User: The target is a DUF2922 domain-containing protein from Tepidibacter.

Target sequence: MEKRLDMKFVKSDGKKVTVKVHSLKDDVDDSAIDALMDYIVSKNLFKFSGESIVKKESAEIVTTQTENVHIN

Starting nanobody, numbered sequentially along the chain: EVQLVESGGGLVQAGGSLRLSCAASGSTARRFDRRWYRQAPGKQRELVASILILGVTYYVDSVKGRFTISRDNAENTLYLQMNSLKPEDTAVYYCWDKLRPNSPISYWGQGTQVTVSS

Predicted complex (target, then binder):
Amino acid sequence: MEKRLDMKFVKSDGKKVTVKVHSLKDDVDDSAIDALMDYIVSKNLFKFSGESIVKKESAEIVTTQTENVHIN
Amino acid sequence: EVQLVESGGGLVQAGGSLRLSCAASGSTARRFDRRWYRQAPGKQRELVASILILGVTYYVDSVKGRFTISRDNAENTLYLQMNSLKPEDTAVYYCWDKLRPNSPISYWGQGTQVTVSS
């Protein structure tokens, strides 16, 4: 089972950007994700097309399962 | 206290590649935010790339697609793979480390020179 974290933010132009974390560990809790998103906003570190991230919007964990199907 | 030591710099022709390393010592804590900065002569130090806890990466536009930040947490080592190097990438490269998101404390390495000739 593979997990991806999708964190959505609002940029200074009002448009949205999604930051993705691939191969997320199973034991990551909501408070750790929330704290990371707050850090990204508060430090104003990241620029996307010249725009800064100004607030967090949402986060989702996308889980993918692959099951083998027997074929001849 | 955390000590950071960069290595892997040198002289390389335009179009070439280098891999920088930053070994961290003096702490067993997970690093919250680890970065590479660079400073060209006569310019201010600028962010190049960042890797955050959980594996979020960020790159300035001038290096996207050419540089890759990565880490080996088992050996407390940060890497910067630099491909398709250009003369404008010439700078002293510094690693930077923050253990806790809400602490004012951060650590700098001594820097390693990267020179890209045309």

Expert: All structures and effects on binding here are computed estimates, with no experimental test behind them.

User: What does D33A do in the first round?

Expert: Predicted binding is greatly reduced. Asp33, in the binder's CDR1, lies against Tyr39 on the target's helix and hydrogen-bonds to it. Alanine cannot form that bond, and the variant has no reliable placement on the target. The polar contact may help fix the binder's position, so Asp33 stays.

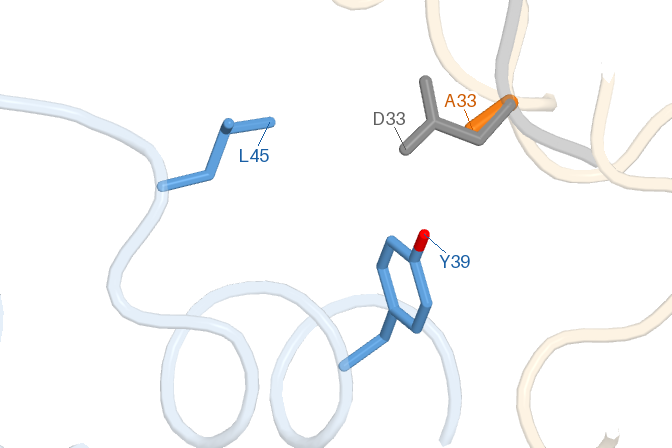
D33A near Tyr39 and Leu45, overlaid on the earlier pose, with the old side chain gray, the new one orange and target residues blue. Only one of the repeated predictions is pictured each time, with dashes for its possible hydrogen bonds; the discussion ignores those that don't recur across predictions.

User: What about L52S, in CDR2?

Expert: It scores far below the starting design. The binder's Leu52 sits among the target's Leu36, Tyr39, Ile40 and Phe46, a largely hydrophobic patch. Serine is small and polar and would probably leave that patch poorly covered. No convincing complex emerges, and leucine is kept.

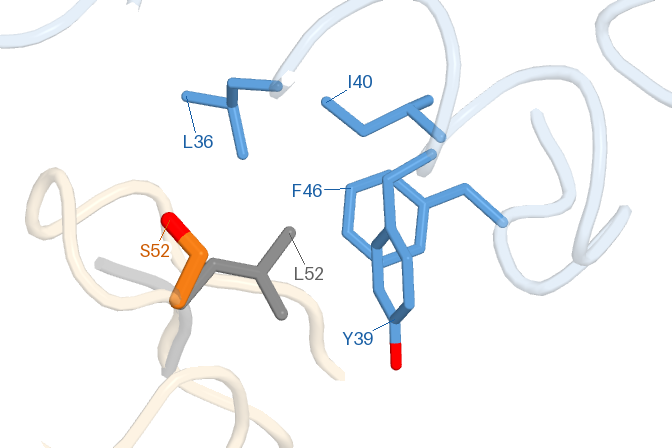
L52S overlaid on the earlier pose, with target Leu36, Tyr39, Ile40 and Phe46.

User: How does P101Y fare?

Expert: Predicted binding is reduced. Pro101, in the binder's CDR3, is another residue resting on the target's Tyr39. With tyrosine there the pose becomes uncertain, so its contacts cannot be read. Proline's compact ring and backbone restraint may suit the spot better than a large aromatic group. The working design is still the starting one.

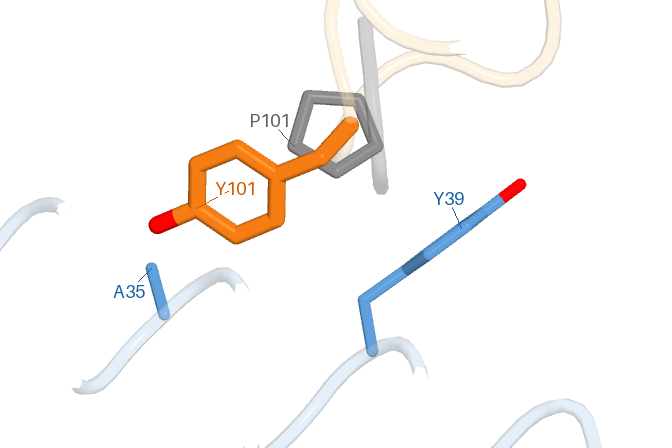
P101Y beside target Ala35 and Tyr39.

User: And L54Y?

Expert: This substitution improves predicted binding. Leu54, in the binder's CDR2, touches the target's loop residue Val28 and helix residue Leu36. Tyrosine keeps both and also reaches Ala32, while the binder's Val56 picks up Met7 on a target strand. The broader ring plausibly covers more of the surface between loop and helix. L54Y enters the working design.

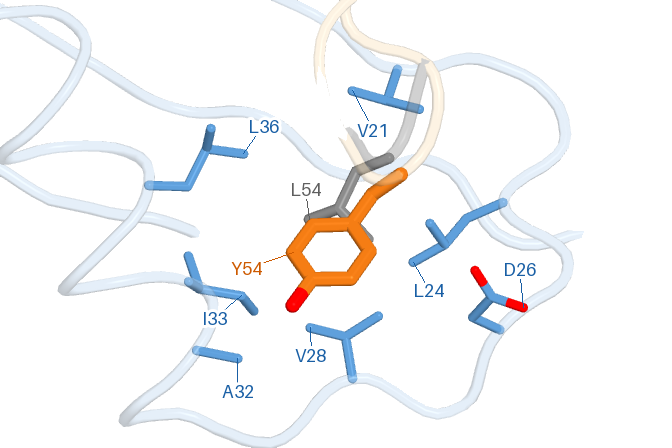
L54Y among target residues including Val28, Ala32 and Leu36.

User: What happens with F32W/K98M?

Expert: The pair scores above the working design, and both are carried forward. In CDR1, Phe32 at this stage touches only the target's Tyr39, whereas the larger tryptophan reaches Leu36 too. In CDR3, Lys98 lies on Tyr39 but brings its positive charge close to the target's Lys43. Methionine keeps the Tyr39 contact with a similarly long, uncharged chain. Extra packing and relief of repulsion are both plausible, but their shares cannot be separated.

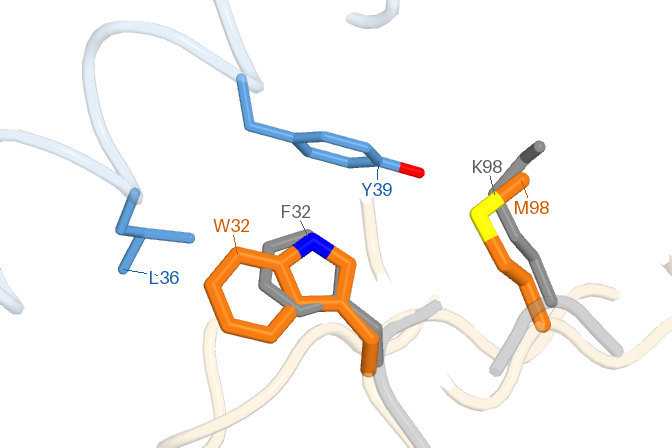
F32W/K98M with target Leu36 and Tyr39.

User: What does S50V do?

Expert: Predicted binding is improved. Ser50, in the binder's CDR2, only grazes Phe46 in a target loop, while valine sits properly against it. A branched hydrocarbon is likely a better partner for that ring than a small hydroxyl-bearing side chain. The working design now carries F32W/S50V/L54Y/K98M.

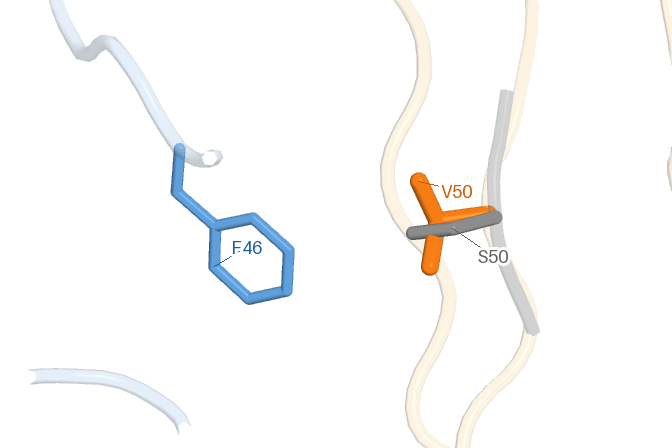
S50V next to target Phe46.

User: How does Y54L compare in this background?

Expert: It scores below the working design. Here the binder's Tyr54 contacts the target's Asp26, Val28 and Leu36. Leucine holds the last two and adds Ile33, but gives up Asp26, and a salt bridge from the binder's Arg30 to Asp26 disappears as well. Tyrosine may therefore help organize contacts with this loop. The result agrees with the earlier comparison of these residues, and Tyr54 stays.

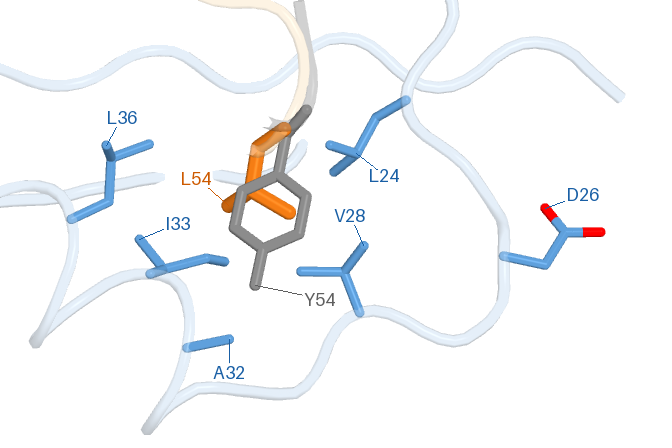
Y54L among target residues including Asp26, Val28, Ile33 and Leu36.

User: What about D33P/Y58I?

Expert: Predicted binding falls sharply, and the pair is dropped. Proline removes the hydrogen bond between the binder's Asp33 and the target's Tyr39. Isoleucine replaces CDR2's Tyr58, which lies along the target's Phe46, Lys47 and Phe48 and hydrogen-bonds to the Lys47 backbone. The model finds no dependable pose. Since losing Asp33 is already costly on its own, this round says little about Ile58.

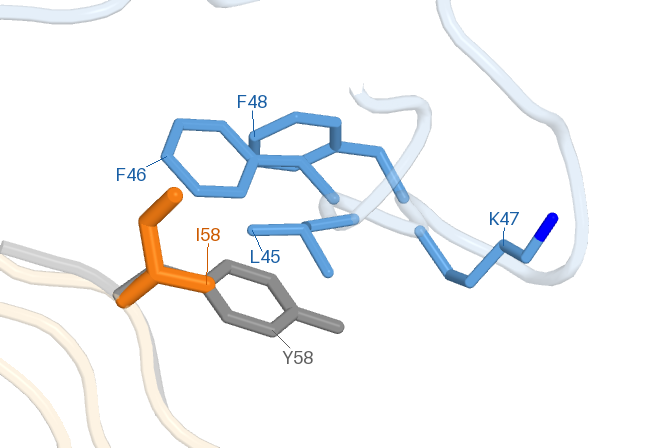
The Y58I substitution overlaid on the earlier pose, with target Leu45, Phe46, Lys47 and Phe48.

User: And R35A?

Expert: The variant scores far below the working design, with no settled position on the target. The binder's Arg35, in CDR1, rests against the target's Leu45, and in the starting design it also hydrogen-bonds to Tyr39. Arginine's long chain can pack against hydrophobic groups despite its charged tip, and alanine probably cannot span the distance. Arg35 is retained.

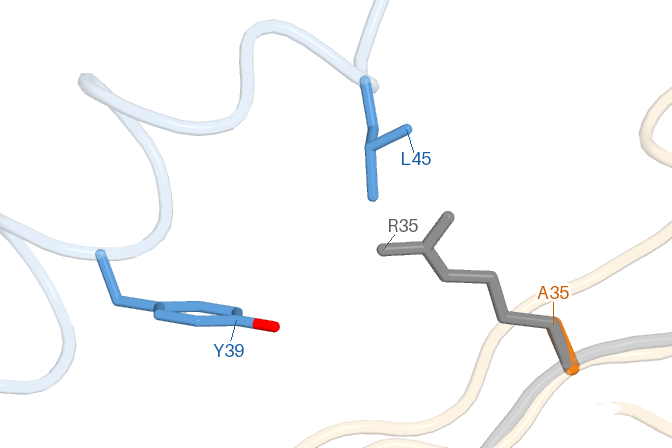
R35A overlaid on the earlier pose, near target Tyr39 and Leu45.

User: What does R35F give?

Expert: Predicted binding is again greatly reduced. Phenylalanine might seem a natural partner for the target's Leu45, yet it yields no credible complex, so hydrophobic bulk does not stand in for arginine. Reach, flexibility or the charged tip may matter, though the Leu45 contact alone does not explain so strong a preference. The working design keeps Arg35.

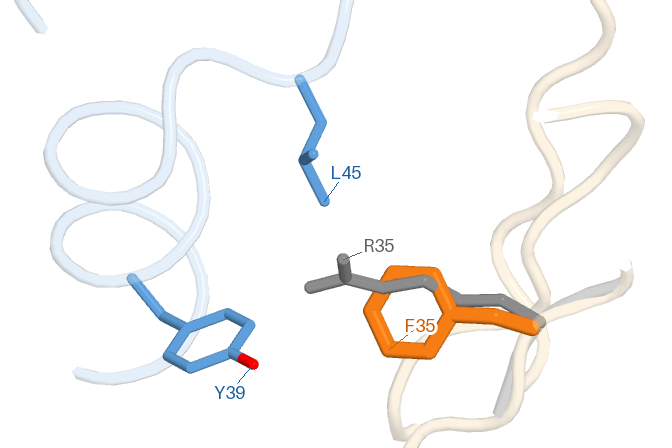
R35F overlaid on the earlier pose, near target Tyr39 and Leu45.

User: How about D33Y/P101F?

Expert: Together they score far below the working design and are set aside. The binder's Asp33 and Pro101 both touch the target's Tyr39, and each becomes a bulky aromatic residue. The resulting arrangement is too uncertain to interpret. Crowding around Tyr39 or loss of the aspartate's hydrogen bond could be responsible, and the blame cannot be divided.

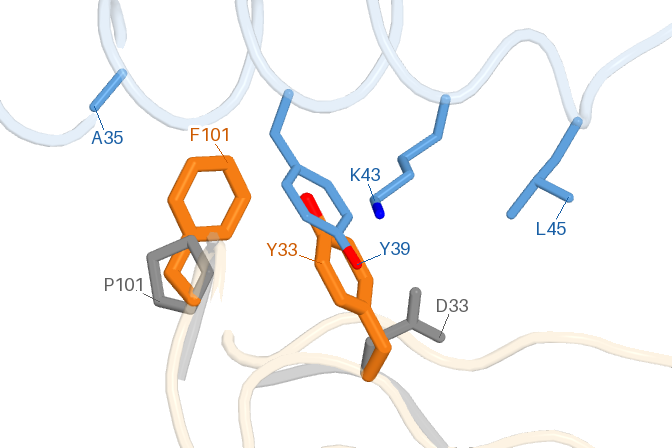
D33Y/P101F overlaid on the earlier pose, with target Ala35, Tyr39, Lys43 and Leu45.

User: What is the effect of D33W/I53V?

Expert: There is a large reduction in predicted binding. Tryptophan replaces the small carboxylate that bonds to the target's Tyr39, while valine shortens Ile53, a CDR2 residue that only brushes the target's Leu36. No trustworthy pose results. Position 33 is the likelier cause given D33A, but I53V is not tested separately. Neither is kept.

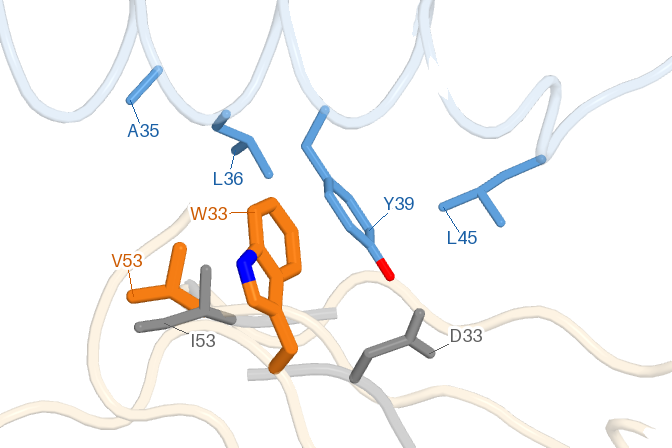
D33W/I53V with target Ala35, Leu36, Tyr39 and Leu45.

User: And Y58W?

Expert: It scores below the working design. Like the binder's Tyr58, tryptophan lies against the target's Phe46, Lys47 and Phe48 and hydrogen-bonds to the Lys47 backbone. With the same partners before and after, the contacts do not explain the drop. The larger ring may simply fit less comfortably, and tyrosine remains.

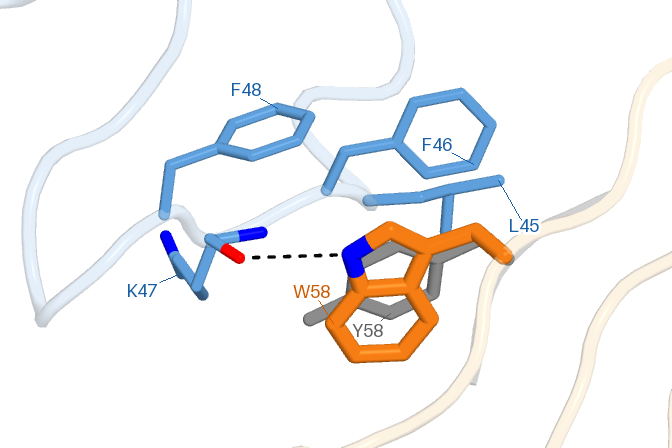
Y58W along target Leu45, Phe46, Lys47 and Phe48.

User: What happens with Y54K?

Expert: Predicted binding is much reduced. A lysine could in principle pair with the target's Asp26, but the binder's Tyr54 also covers Val28 and Leu36, and the variant cannot be placed with any certainty. A charge is probably unwelcome on that nonpolar surface. This fits the order at position 54, with tyrosine ahead of leucine and lysine well behind, so Tyr54 is kept.

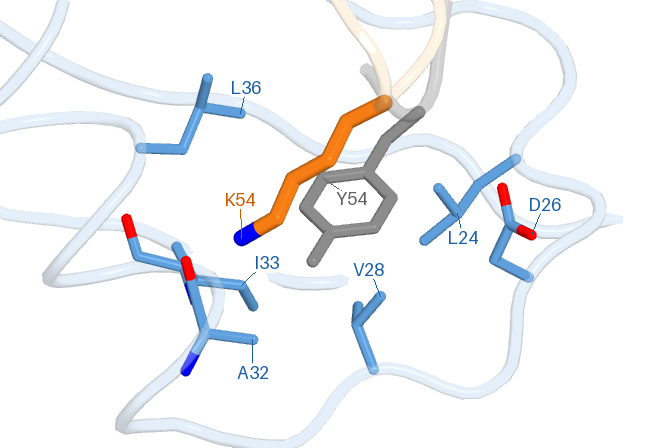
Y54K overlaid on the earlier pose, among target residues including Asp26, Val28 and Leu36.

User: How does G55H do?

Expert: This one scores below the working design. Gly55, in the binder's CDR2, makes only glancing contact with Val21 on a target strand. Histidine finds no consistent partner, and the neighboring Val56 loses its own contact with Val21. Glycine allows backbone angles that other residues resist, so replacing it may reshape the loop. Gly55 stays.

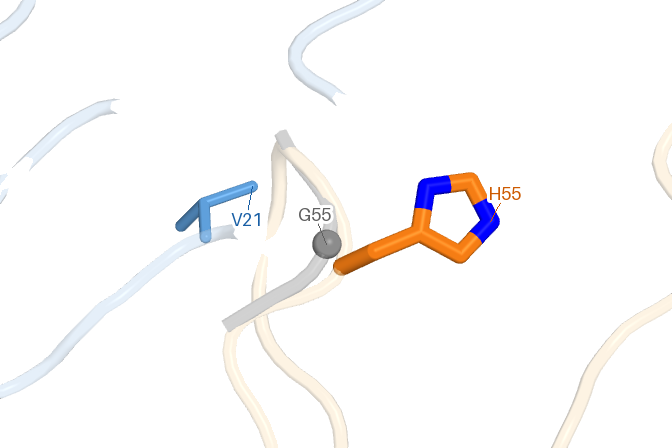
G55H near target Val21.

User: What about R35Q/P101Y?

Expert: Predicted binding drops steeply. The binder's Arg35, against the target's Leu45, becomes a shorter, neutral glutamine, and Pro101, against Tyr39, becomes tyrosine. The modeled complex is unreliable. P101Y is unfavorable alone in the starting design, and the other replacements for Arg35 also fare badly, so both may contribute. Neither is adopted.

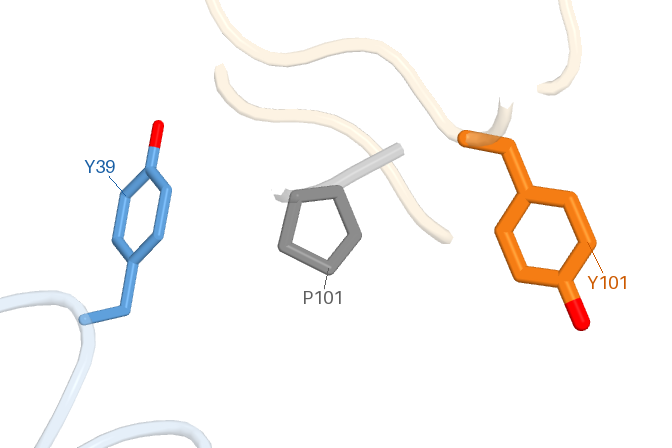
The P101Y substitution overlaid on the earlier pose, beside target Tyr39.

User: And L52R?

Expert: It scores far below the working design, where the binder's Leu52 nestles against the target's Leu36, Tyr39 and Ile40. Arginine would bring a long, charged chain into that hydrophobic patch, and no well-defined pose is found. Taken with serine, this suggests a need for a nonpolar side chain of about leucine's size. Leu52 is retained.

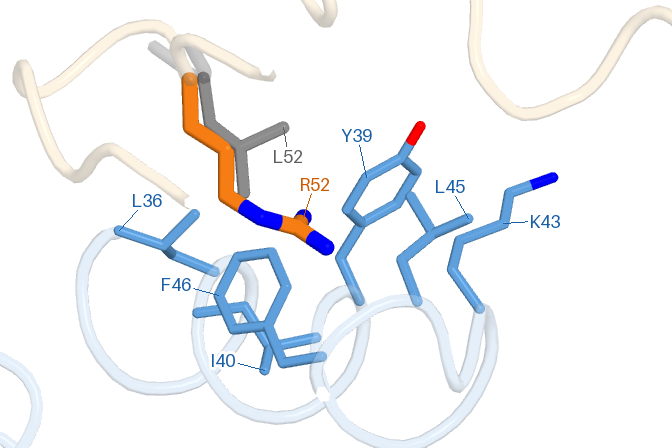
L52R overlaid on the earlier pose, among target residues including Leu36, Tyr39, Ile40 and Phe46.

User: What does R30T/I53K do?

Expert: Predicted binding is reduced. The binder's Arg30, in CDR1, forms a salt bridge with the target's Asp26, whereas threonine makes no lasting contact. Lys53 skims the target's Leu36 just as isoleucine does. Nearby, the binder's Tyr54 trades Asp26 for Ala32, and Val56 gains Leu36. Losing the hold on Asp26 may outweigh those gains, though neither substitution is isolated. The working design stays as it is.

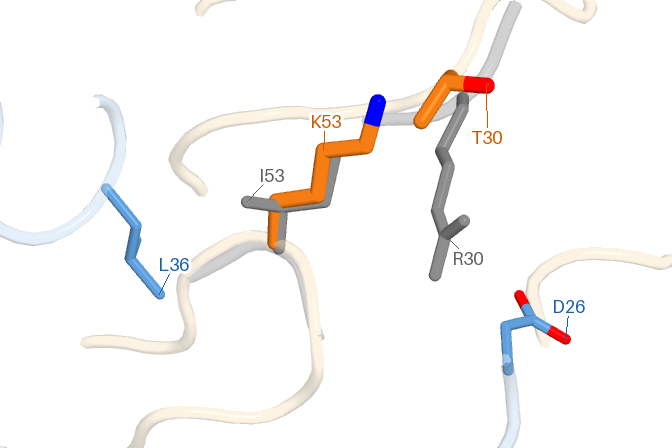
R30T/I53K with target Asp26 and Leu36.

User: Which design comes out best overall?

Expert: The working design with F32W/S50V/L54Y/K98M. Its predicted binding is greatly improved over the start, and its interface is modeled with confidence.

Its sequence is: EVQLVESGGGLVQAGGSLRLSCAASGSTARRWDRRWYRQAPGKQRELVAVILIYGVTYYVDSVKGRFTISRDNAENTLYLQMNSLKPEDTAVYYCWDMLRPNSPISYWGQGTQVTVSS

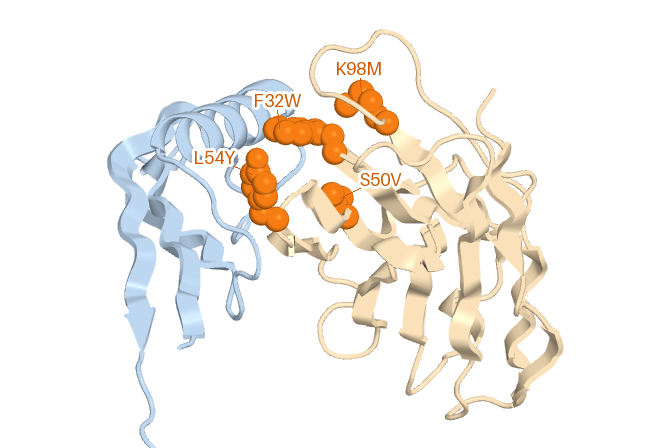
The whole final complex, with the target pale blue, the binder pale orange and side chains that differ from the start as orange spheres.

User: What does this target want from a binder?

Expert: The predictions favor close, mostly nonpolar packing on the target's helix and nearby loops, with a few well-placed polar contacts. The target's Tyr39 is the hub. Around it the binder does best with a hydrogen-bonding Asp33, a compact Pro101, and the pair Trp32 and Met98, which are only tested together. The binder's Leu52 supplies a medium-sized hydrophobic side chain for the target's Leu36, Tyr39 and Ile40.

On the target loop running from Leu45 to Phe48, the predictions favor the binder's long Arg35 against Leu45, the small hydrophobic Val50 and Val56 against Phe46, and Tyr58 for ring packing and a hydrogen bond to the Lys47 backbone. Toward the target's Asp26 and Val28, they favor an aromatic Tyr54, with Arg30 providing a salt bridge. Keeping the binder's Gly55 appears to help Val56 reach the target's Val21.

They disfavor replacing the binder's Asp33 or Arg35, putting a small polar residue at 52 or a positive charge at 52 or 54, and adding bulk at 55, 58 or 101. A positive charge near the target's Lys43 may also be worth avoiding. Among these designs, larger or more hydrophobic side chains tend to help where they add packing while leaving the existing anchors intact.